Client: What is the target, and where does the binder sit?

Consultant: It is a RimI-like ribosomal protein S18 acetylase from Actinoplanes, possibly just one domain. The site spans helices, strands and loops, mixing hydrophobic patches with exposed arginines. All structures and outcomes here are computed predictions, not measurements.

Client: Here is the target sequence: MEDLRRRVQGYLLQHAGVAEGEVRVLEVAAARPVGLPPGGELILVGETSGVAVIRENLDVNERGFDPAAPAVTEGQAEGFRAQLRGAAAVTLRVEGRAVSAGMMLPVHDGVTELTGIATLAAYRGRGCAQVVTAALVEVAGARGAEVVFVRSVRAGLYARVGFRSL

And the starting minibinder: FWIYFMEIQKMSKEDKEKILKELEEEYEEEKEKYEEAKKNGNDDDIDQSEKQIIALEYEIAAAKK

A model of the two together, with the target as the first chain:
């Protein structure tokens, strides 16, 4: 526990310049599976993805927090490609509609943060964020992460995936 | 979330220094909004402020580099 706390704090200090917030941590080996909803499809978004796929992910992120957010442009999506080097994002589609998105940041010393997890308002309360979170944990593990963390007060949401308070 | 972060990364050192004070003020204001949202129990407002706080932390870090 103290080693996990130190590793997460080190990640935050290096990448965010702070070590504050309600941290929820998961050792990747302890991750719990989360099933897809009916009609669900997970889309992995990476540096080599088409611009429309990247744009879709960014649109869900922006609108998941601000329904009035302007549409993401192709130029903005193409600019985001650089942020996906060493990182990855996931989009959840339900019946062909993108409804939830999130991102894993680059892995550093076996640690990464999940952030930008958002679900469109009409689709909240259906476990979409849990599905996206679990998918990101799996991708992070494949990329060499041993520890994944989030900063959130939503303990129940992340506990389903196996996260615990730090 | 990511859009403004990407813009900051491209700024000159001089421009980053100019916006840093504004970002730090926004950060303190958003932390106050977050505490108010928690008192009101509004899950959507809590989530919005939490994401904005995290975004500001990464934006501030980018402005310092």
């Amino acid at each position: 526990m103290e080693d996990l706390r130190r590793r997460v704090q080190g990640y935050l200090l290096q990448h965010a310049g702070v070590a504050e917030g309600e941290v929820r941590v998961l050792e990747v080996a302890a991750a719990r599976p989360v099933g897809l909803p009916p009609g669900g499809e997970l889309i992995l978004v990476g540096e080599t993805s088409g611009v429309a796929v990247i744009r879709e992910n960014l649109d869900v992120n922006e609108r998941g927090f601000d329904p009035a957010a302007p549409a993401v442009t192709e130029g903005q999506a193409e600019g985001f490609r650089a942020q996906l080097r060493g990182a990855a994002a996931v989009t959840l589609r339900v019946e062909g509609r993108a409804v939830s998105a999130g991102m894993m940041l680059p892995v550093h010393d076996g640690v990464t943060e999940l952030t930008g997890i958002a679900t469109l308002a009409a689709y909240r309360g259906r476990g979409c964020a849990q599905v996206v979170t679990a998918a990101l944990v799996e991708v992070a593990g494949a990329r060499g992460a041993e520890v994944v963390f989030v900063r959130s007060v939503r303990a129940g949401l992340y506990a389903r995936v196996g996260f615990r308070s730090l | 979330f990511w859009i403004y972060f990407m813009e900051i990364q491209k700024m000159s050192k001089e421009d980053k220094e100019k916006i840093l004070k504004e970002l730090e003020e926004e950060y303190e204001e958003e932390k106050e909004k977050y505490e108010e949202a928690k008192k009101n129990g509004n899950d959507d407002d809590i989530d919005q402020s939490e994401k904005q706080i995290i975004a500001l932390e990464y934006e501030i870090a980018a402005a310092k580099k």

How do they meet?

Consultant: Binder helix 1 lies against target L58, F80 and Q83, while helix 3 reaches target F65, E113 and the stretch from R151 to R154. Every edit is on the binder, and each mutant is compared with the parent, the best design so far.

Client: Gain, loss or no change from E50->D/K51->N?

Consultant: A large predicted gain. In helix 3, D50 keeps the glutamate's hydrogen bond to the target's V153 backbone, adding one to S152 and a salt bridge with R154. N51 still touches target F65 and also hydrogen-bonds to R154. Shorter side chains may fit better here, and removing lysine may ease repulsion near the arginine. Both edits enter the parent.

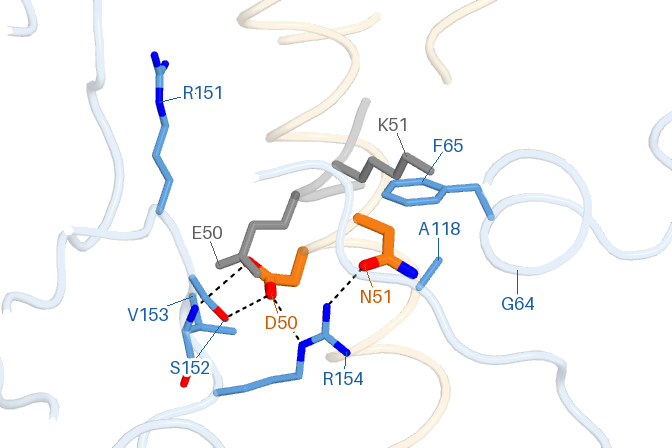
E50->D/K51->N near target F65, S152, V153 and R154, with old side chains gray, new ones orange and target residues blue. These views use one predicted model apiece and draw its polar contacts as dashes; the text goes by what most predictions agree on, which may be fewer bonds.

Client: Is binding lost with W2->L/D47->E/N51->A/E57->D?

Consultant: Yes, predicted binding declines sharply. In helix 1, W2 nestles among target L58, N61, F80, M103 and T115, and leucine misses the last two. A51 cannot hydrogen-bond to target R154, and D57 lets go of the target's E20 backbone. E47 gains a salt bridge with target R124. An underfilled pocket is one plausible cause.

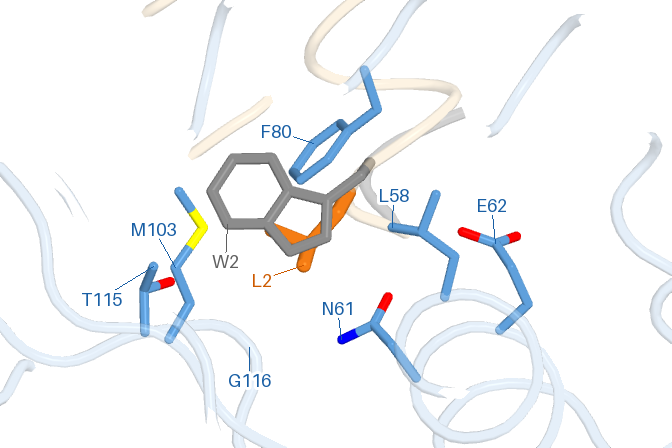
W2->L among target L58, F80, M103 and T115.

Client: Does Q9->Y/D50->Y/E57->H/Y58->I bring stronger binding than the parent's?

Consultant: No, predicted binding weakens greatly, and no reliable pose emerges. The parent's Q9 hydrogen-bonds to target Q83, and its Y58 to target E113. Replacing D50 and E57 also removes acids paired with target R154 and R151. Any of these could matter.

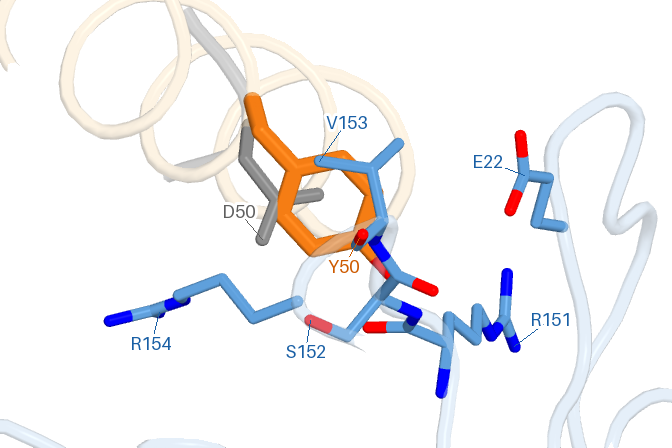
D50->Y laid onto the parent's pose, near target S152, V153 and R154.

Client: Gain, loss or no change from F5->L/Y58->M?

Consultant: A large computed loss. F5 only grazes target Q83, and leucine makes no lasting contact. Y58 in helix 3 rests on target L105, E113 and T115, whereas methionine keeps only T115 and has no hydroxyl for E113. That looks the costlier edit, though D50's salt bridge also disappears.

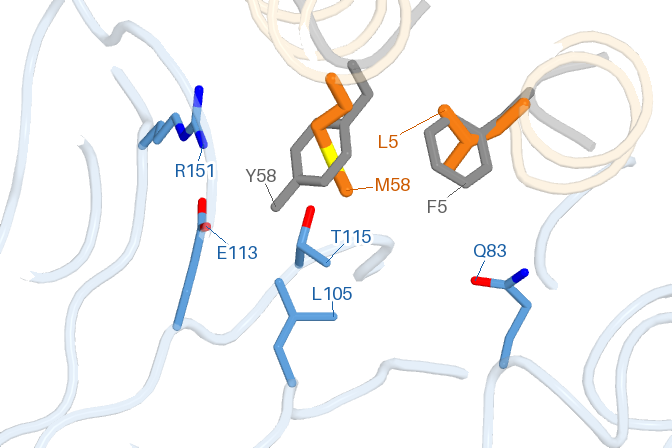
Y58->M/F5->L with target Q83, L105, E113 and T115.

Client: Is binding lost with Y34->P/E57->A?

Consultant: Yes, it is predicted to fall steeply. Proline gives up Y34's contact with target V153 and may distort helix 2. Alanine cannot form the salt bridge with target R151. The binder shifts, and D50 and N51 lose their polar links to target R154.

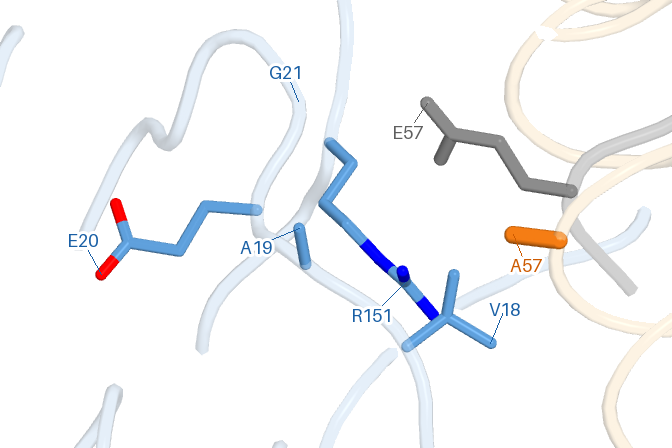
E57->A near target E20 and R151.

Client: Does W2->E/N51->W strengthen binding over the parent?

Consultant: No, modelled binding is far weaker, and the placement is uncertain. Glutamate brings a charge to tryptophan's largely hydrophobic pocket, while W51 puts a bulky ring where asparagine hydrogen-bonds to target R154. Either could be disruptive.

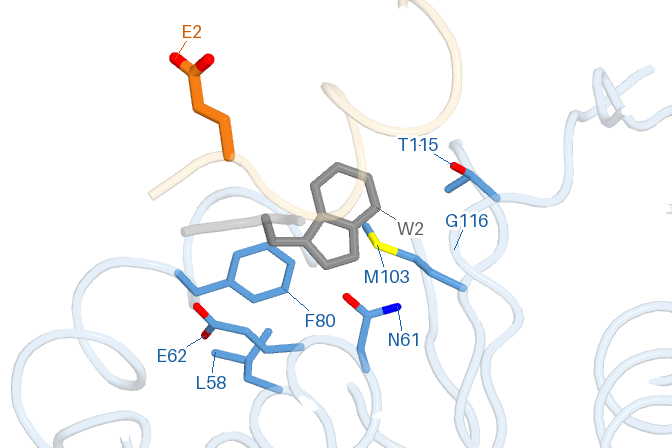
W2->E among target L58, F80 and M103.

Client: Gain, loss or no change from I3->Q/M6->L?

Consultant: A heavy predicted loss, without a trustworthy pose. In the parent's helix 1, I3 touches target L58, E62 and Q76, and M6 lies on target F80 and Q83. Glutamine may be too polar, or branched leucine may fit less well than flexible methionine.

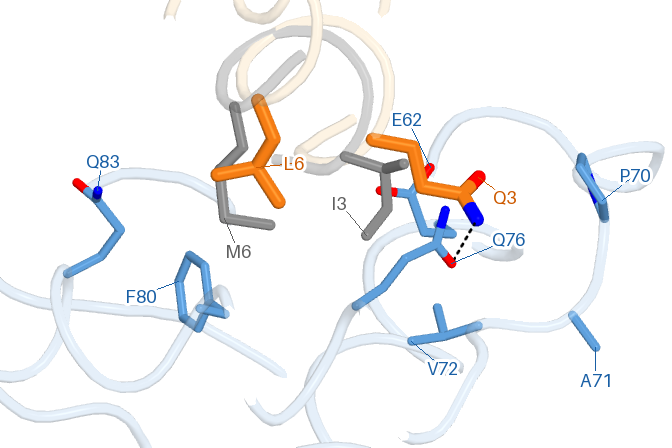
I3->Q/M6->L near target E62, Q76, F80 and Q83.

Client: Is binding lost with W2->L/Y58->Q?

Consultant: Yes, the prediction is much worse, with no settled binding position. The parent's two rings pack on neighboring target patches around M103, L105 and T115. Removing both probably sacrifices too much buried surface.

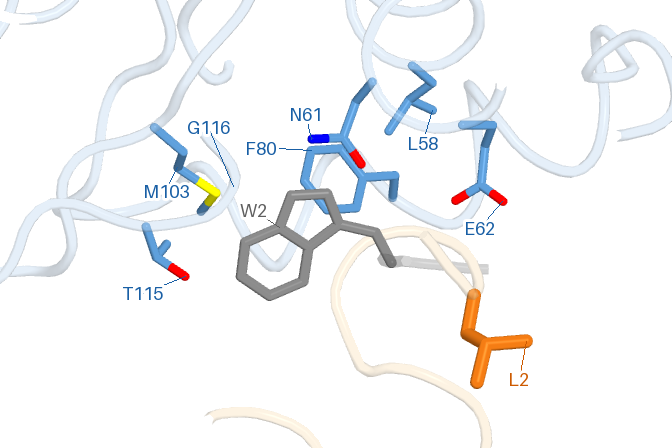
W2->L near target F80, M103 and T115.

Client: Does D47->E/D50->E/N51->K bind more strongly than the parent?

Consultant: No, predicted binding weakens. E47 forms a salt bridge with target R154, but restoring the original E50 and K51 costs their positions' polar links to R154 and the hydrogen bond to target S152. This again suggests that the shorter pair fits better.

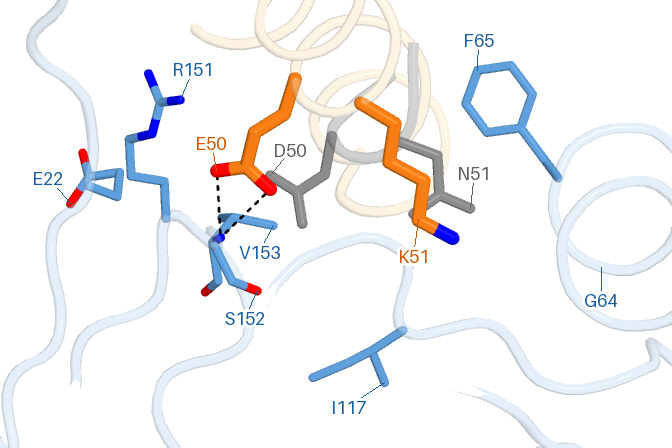
D50->E/N51->K near target F65, S152 and V153.

Client: Gain, loss or no change from F1->L/Q48->M?

Consultant: A large predicted loss, and the binder cannot be placed reliably. At the N-terminus, F1 packs against target F65, which Q48 in helix 3 only brushes. Leucine may cover that ring poorly, but these contacts do not explain so large a drop.

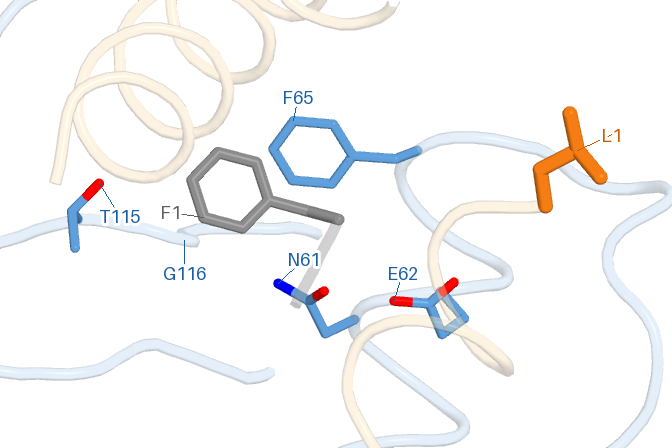
F1->L laid onto the parent's pose, near target N61, E62 and F65.

Client: Is binding lost with I46->D/D50->E/N51->S?

Consultant: Yes, computed binding drops sharply, leaving the pose in doubt. I46 is only in glancing contact with target V153. The other edits disturb the pair that holds target R154, and an extra acid might also destabilize the already acidic helix 3.

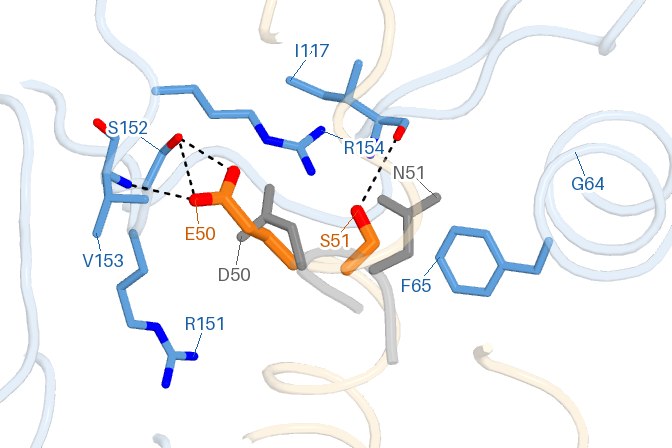
D50->E/N51->S near target F65, S152 and R154.

Client: Does I3->V/E22->K/D47->E/E57->D bring stronger binding than the parent's?

Consultant: Yes, stronger binding is predicted. V3 keeps isoleucine's contacts, and position 22 in helix 2 stays off the target. E47 forms salt bridges with both target R124 and R154, perhaps through its longer reach. D57 loses its bonds to target E20 and R151, and N51 its bond to R154, while Q48 and Q52 gain hydrogen bonds to the target's F65 backbone. All four edits join the parent. E47 also appears in losing mutants, so it cannot take sole credit.

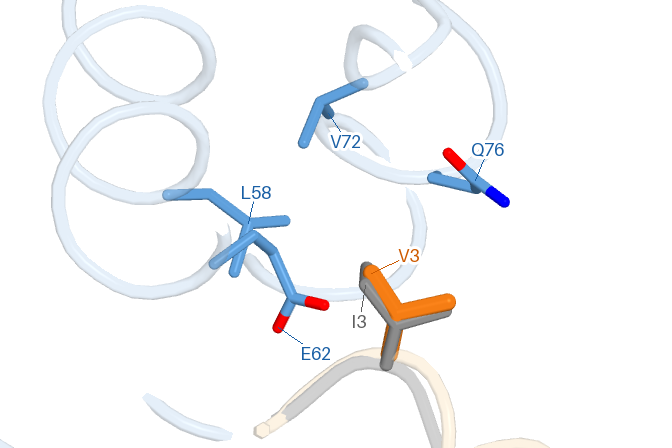
I3->V beside target L58, E62 and Q76.

Client: Gain, loss or no change from D50->W/I54->A?

Consultant: A severe predicted loss, with no dependable pose. Tryptophan probably crowds the target loop from S152 to R154 and cannot reproduce aspartate's hydrogen bonding. Alanine also trims away the side chain that rests on target F65.

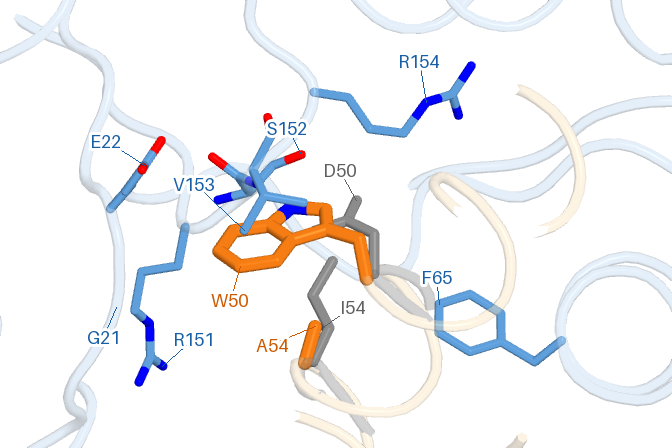
D50->W/I54->A laid onto the parent's pose, near target F65, S152 and R154.

Client: Is binding lost with F1->M/M6->A/N51->M?

Consultant: Yes, modelled binding declines greatly. M1 preserves phenylalanine's contacts, and M51 still meets target F65. A6, however, loses target Q83 and scarcely reaches F80, while V3 slips off target L58. Thinner packing along helix 1 is the likeliest explanation.

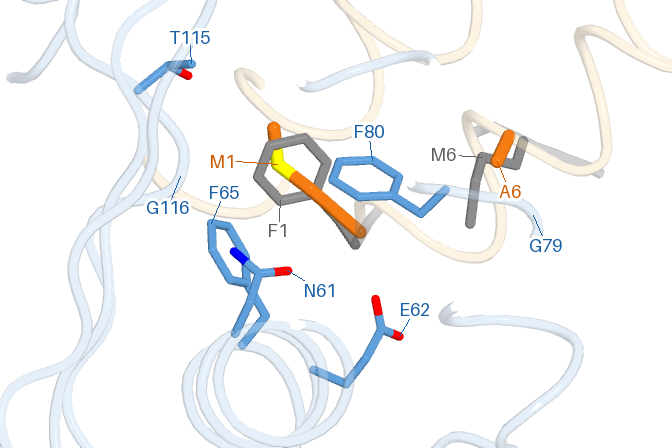
F1->M/M6->A near target F65, G79 and F80.

Client: Does F1->Y/Y34->H improve binding over the parent?

Consultant: No, it is expected to be far weaker, and its position is unresolved. Tyrosine adds a hydroxyl to the ring lying against target F65 and G116, where there may be little room. Histidine offers less hydrophobic surface for target V153.

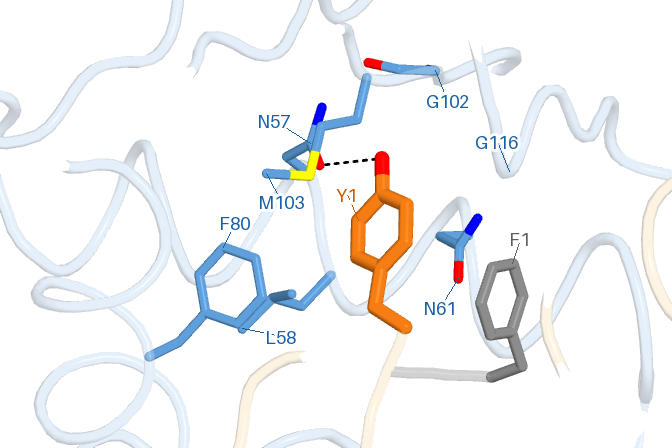
F1->Y near target N61, F80, M103 and G116.

Client: Gain, loss or no change from F1->Y/E47->D?

Consultant: A large computed loss, again without a credible pose. Besides adding that hydroxyl, the mutant shortens the acid spanning target R124 and R154. Earlier parents carry D47 and still dock, which casts more suspicion on tyrosine.

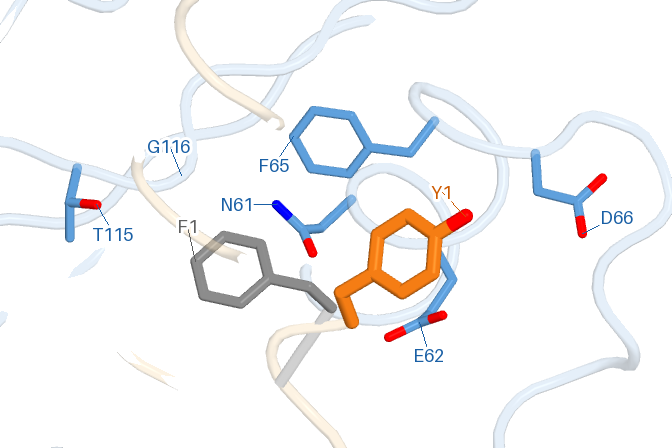
F1->Y beside target N61, F65 and G116.

Client: Is binding lost with F1->Y/F5->L/I46->V?

Consultant: Yes, predicted binding falls a long way, and the docking is unclear. The parent's F5 and I46 only skim target Q83 and R154, respectively. Y1 is common to three mutants that lack a reliable pose, so it is the main suspect, though it never appears alone.

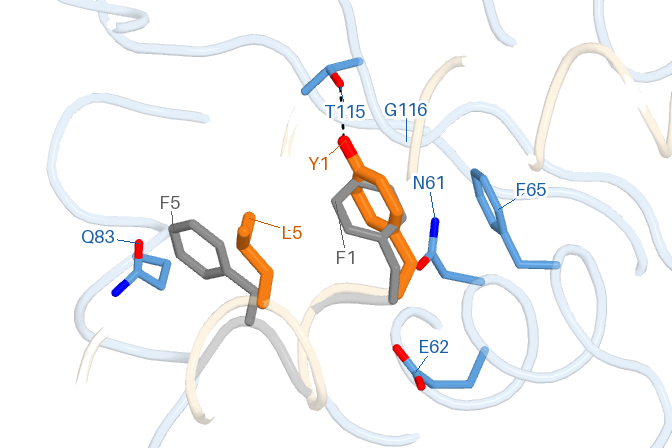
F1->Y/F5->L near target F65, Q83 and G116.

Client: Does F1->S/V3->K/M6->I/Y34->I bind more strongly than the parent?

Consultant: No, predicted binding is much weaker, and the binder moves. S1 just grazes target E62, K3 and I34 lose steady contact, and I6 meets target A82 instead of F80 and Q83. Stripping hydrophobic contacts from the N-terminal end probably unseats it.

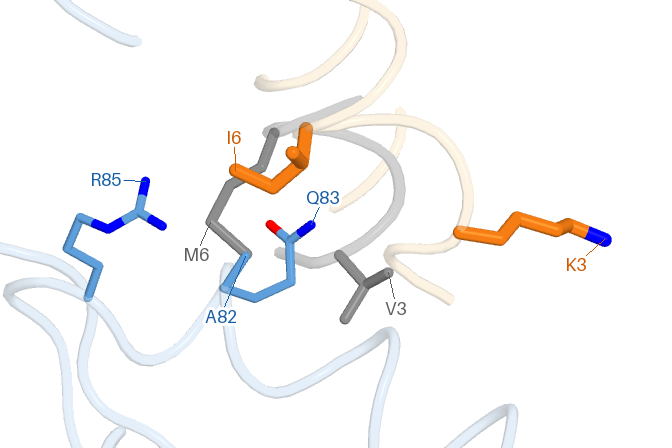
M6->I/V3->K, with the old binder laid onto the new pose, near target A82, Q83 and R85.

Client: Gain, loss or no change from F1->M/E59->Y/A61->F?

Consultant: A predicted gain. M1 retains the backbone hydrogen bonds to target N61 and E62 and the packing on F65. Position 59 stays clear of the target. Near the end of helix 3, F61 covers target H15, A16 and G17, where the parent's alanine has no steady contact. That added surface plausibly helps, although no mutant isolates it. All three edits are kept.

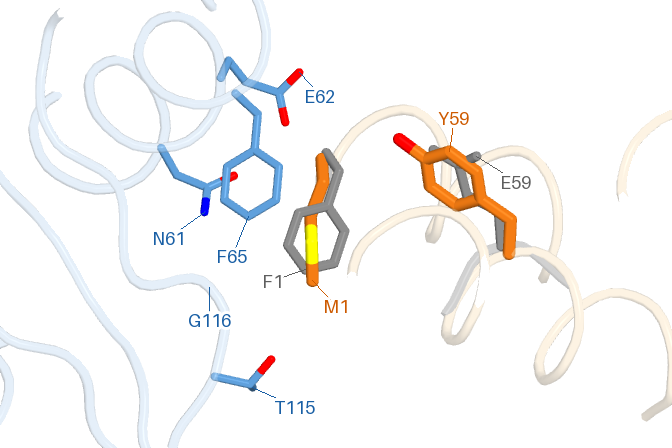
F1->M/E59->Y with target N61, E62 and F65.

Client: Which design comes out best overall?

Consultant: That last mutant, which is predicted to bind far better than the start, with a confidently modelled interface. Its sequence is: MWVYFMEIQKMSKEDKEKILKKLEEEYEEEKEKYEEAKKNGNDDDIEQSDNQIIALDYYIFAAKK

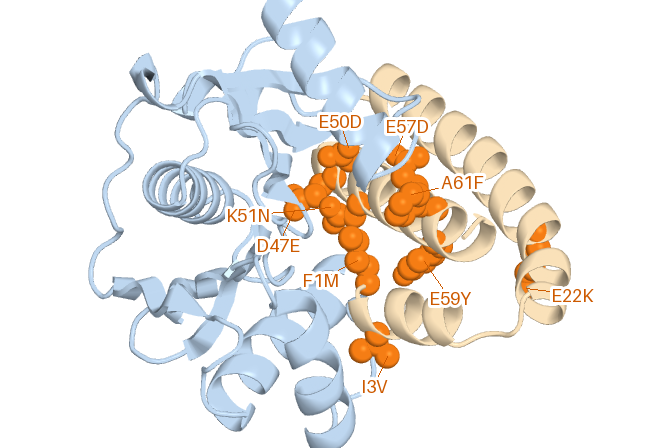
The final complex, with the target pale blue, the binder pale orange and side chains that differ from the start as orange spheres.

Client: What does this target want from a binder?

Consultant: The predictions favor a hydrophobic N-terminal anchor: methionine or phenylalanine at 1 against target F65, tryptophan at 2 between target L58, F80 and M103, valine or isoleucine at 3, and methionine at 6 on target F80. They also favor keeping tyrosine at 34 on target V153.

On helix 3, they favor acids facing the target's arginines: glutamate at 47 for R124 and R154, aspartate at 50 for the S152 loop, and either acid at 57 near R151. Asparagine suits 51, tyrosine at 58 supplies packing and a hydrogen bond to target E113, and phenylalanine at 61 extends the interface.

They disfavor tyrosine at 1, losing the rings at 2 or 58, polar side chains at 3, alanine at 6, bulky rings at 50 and proline in helix 2. Because edits always come in groups, each of these preferences remains an inference.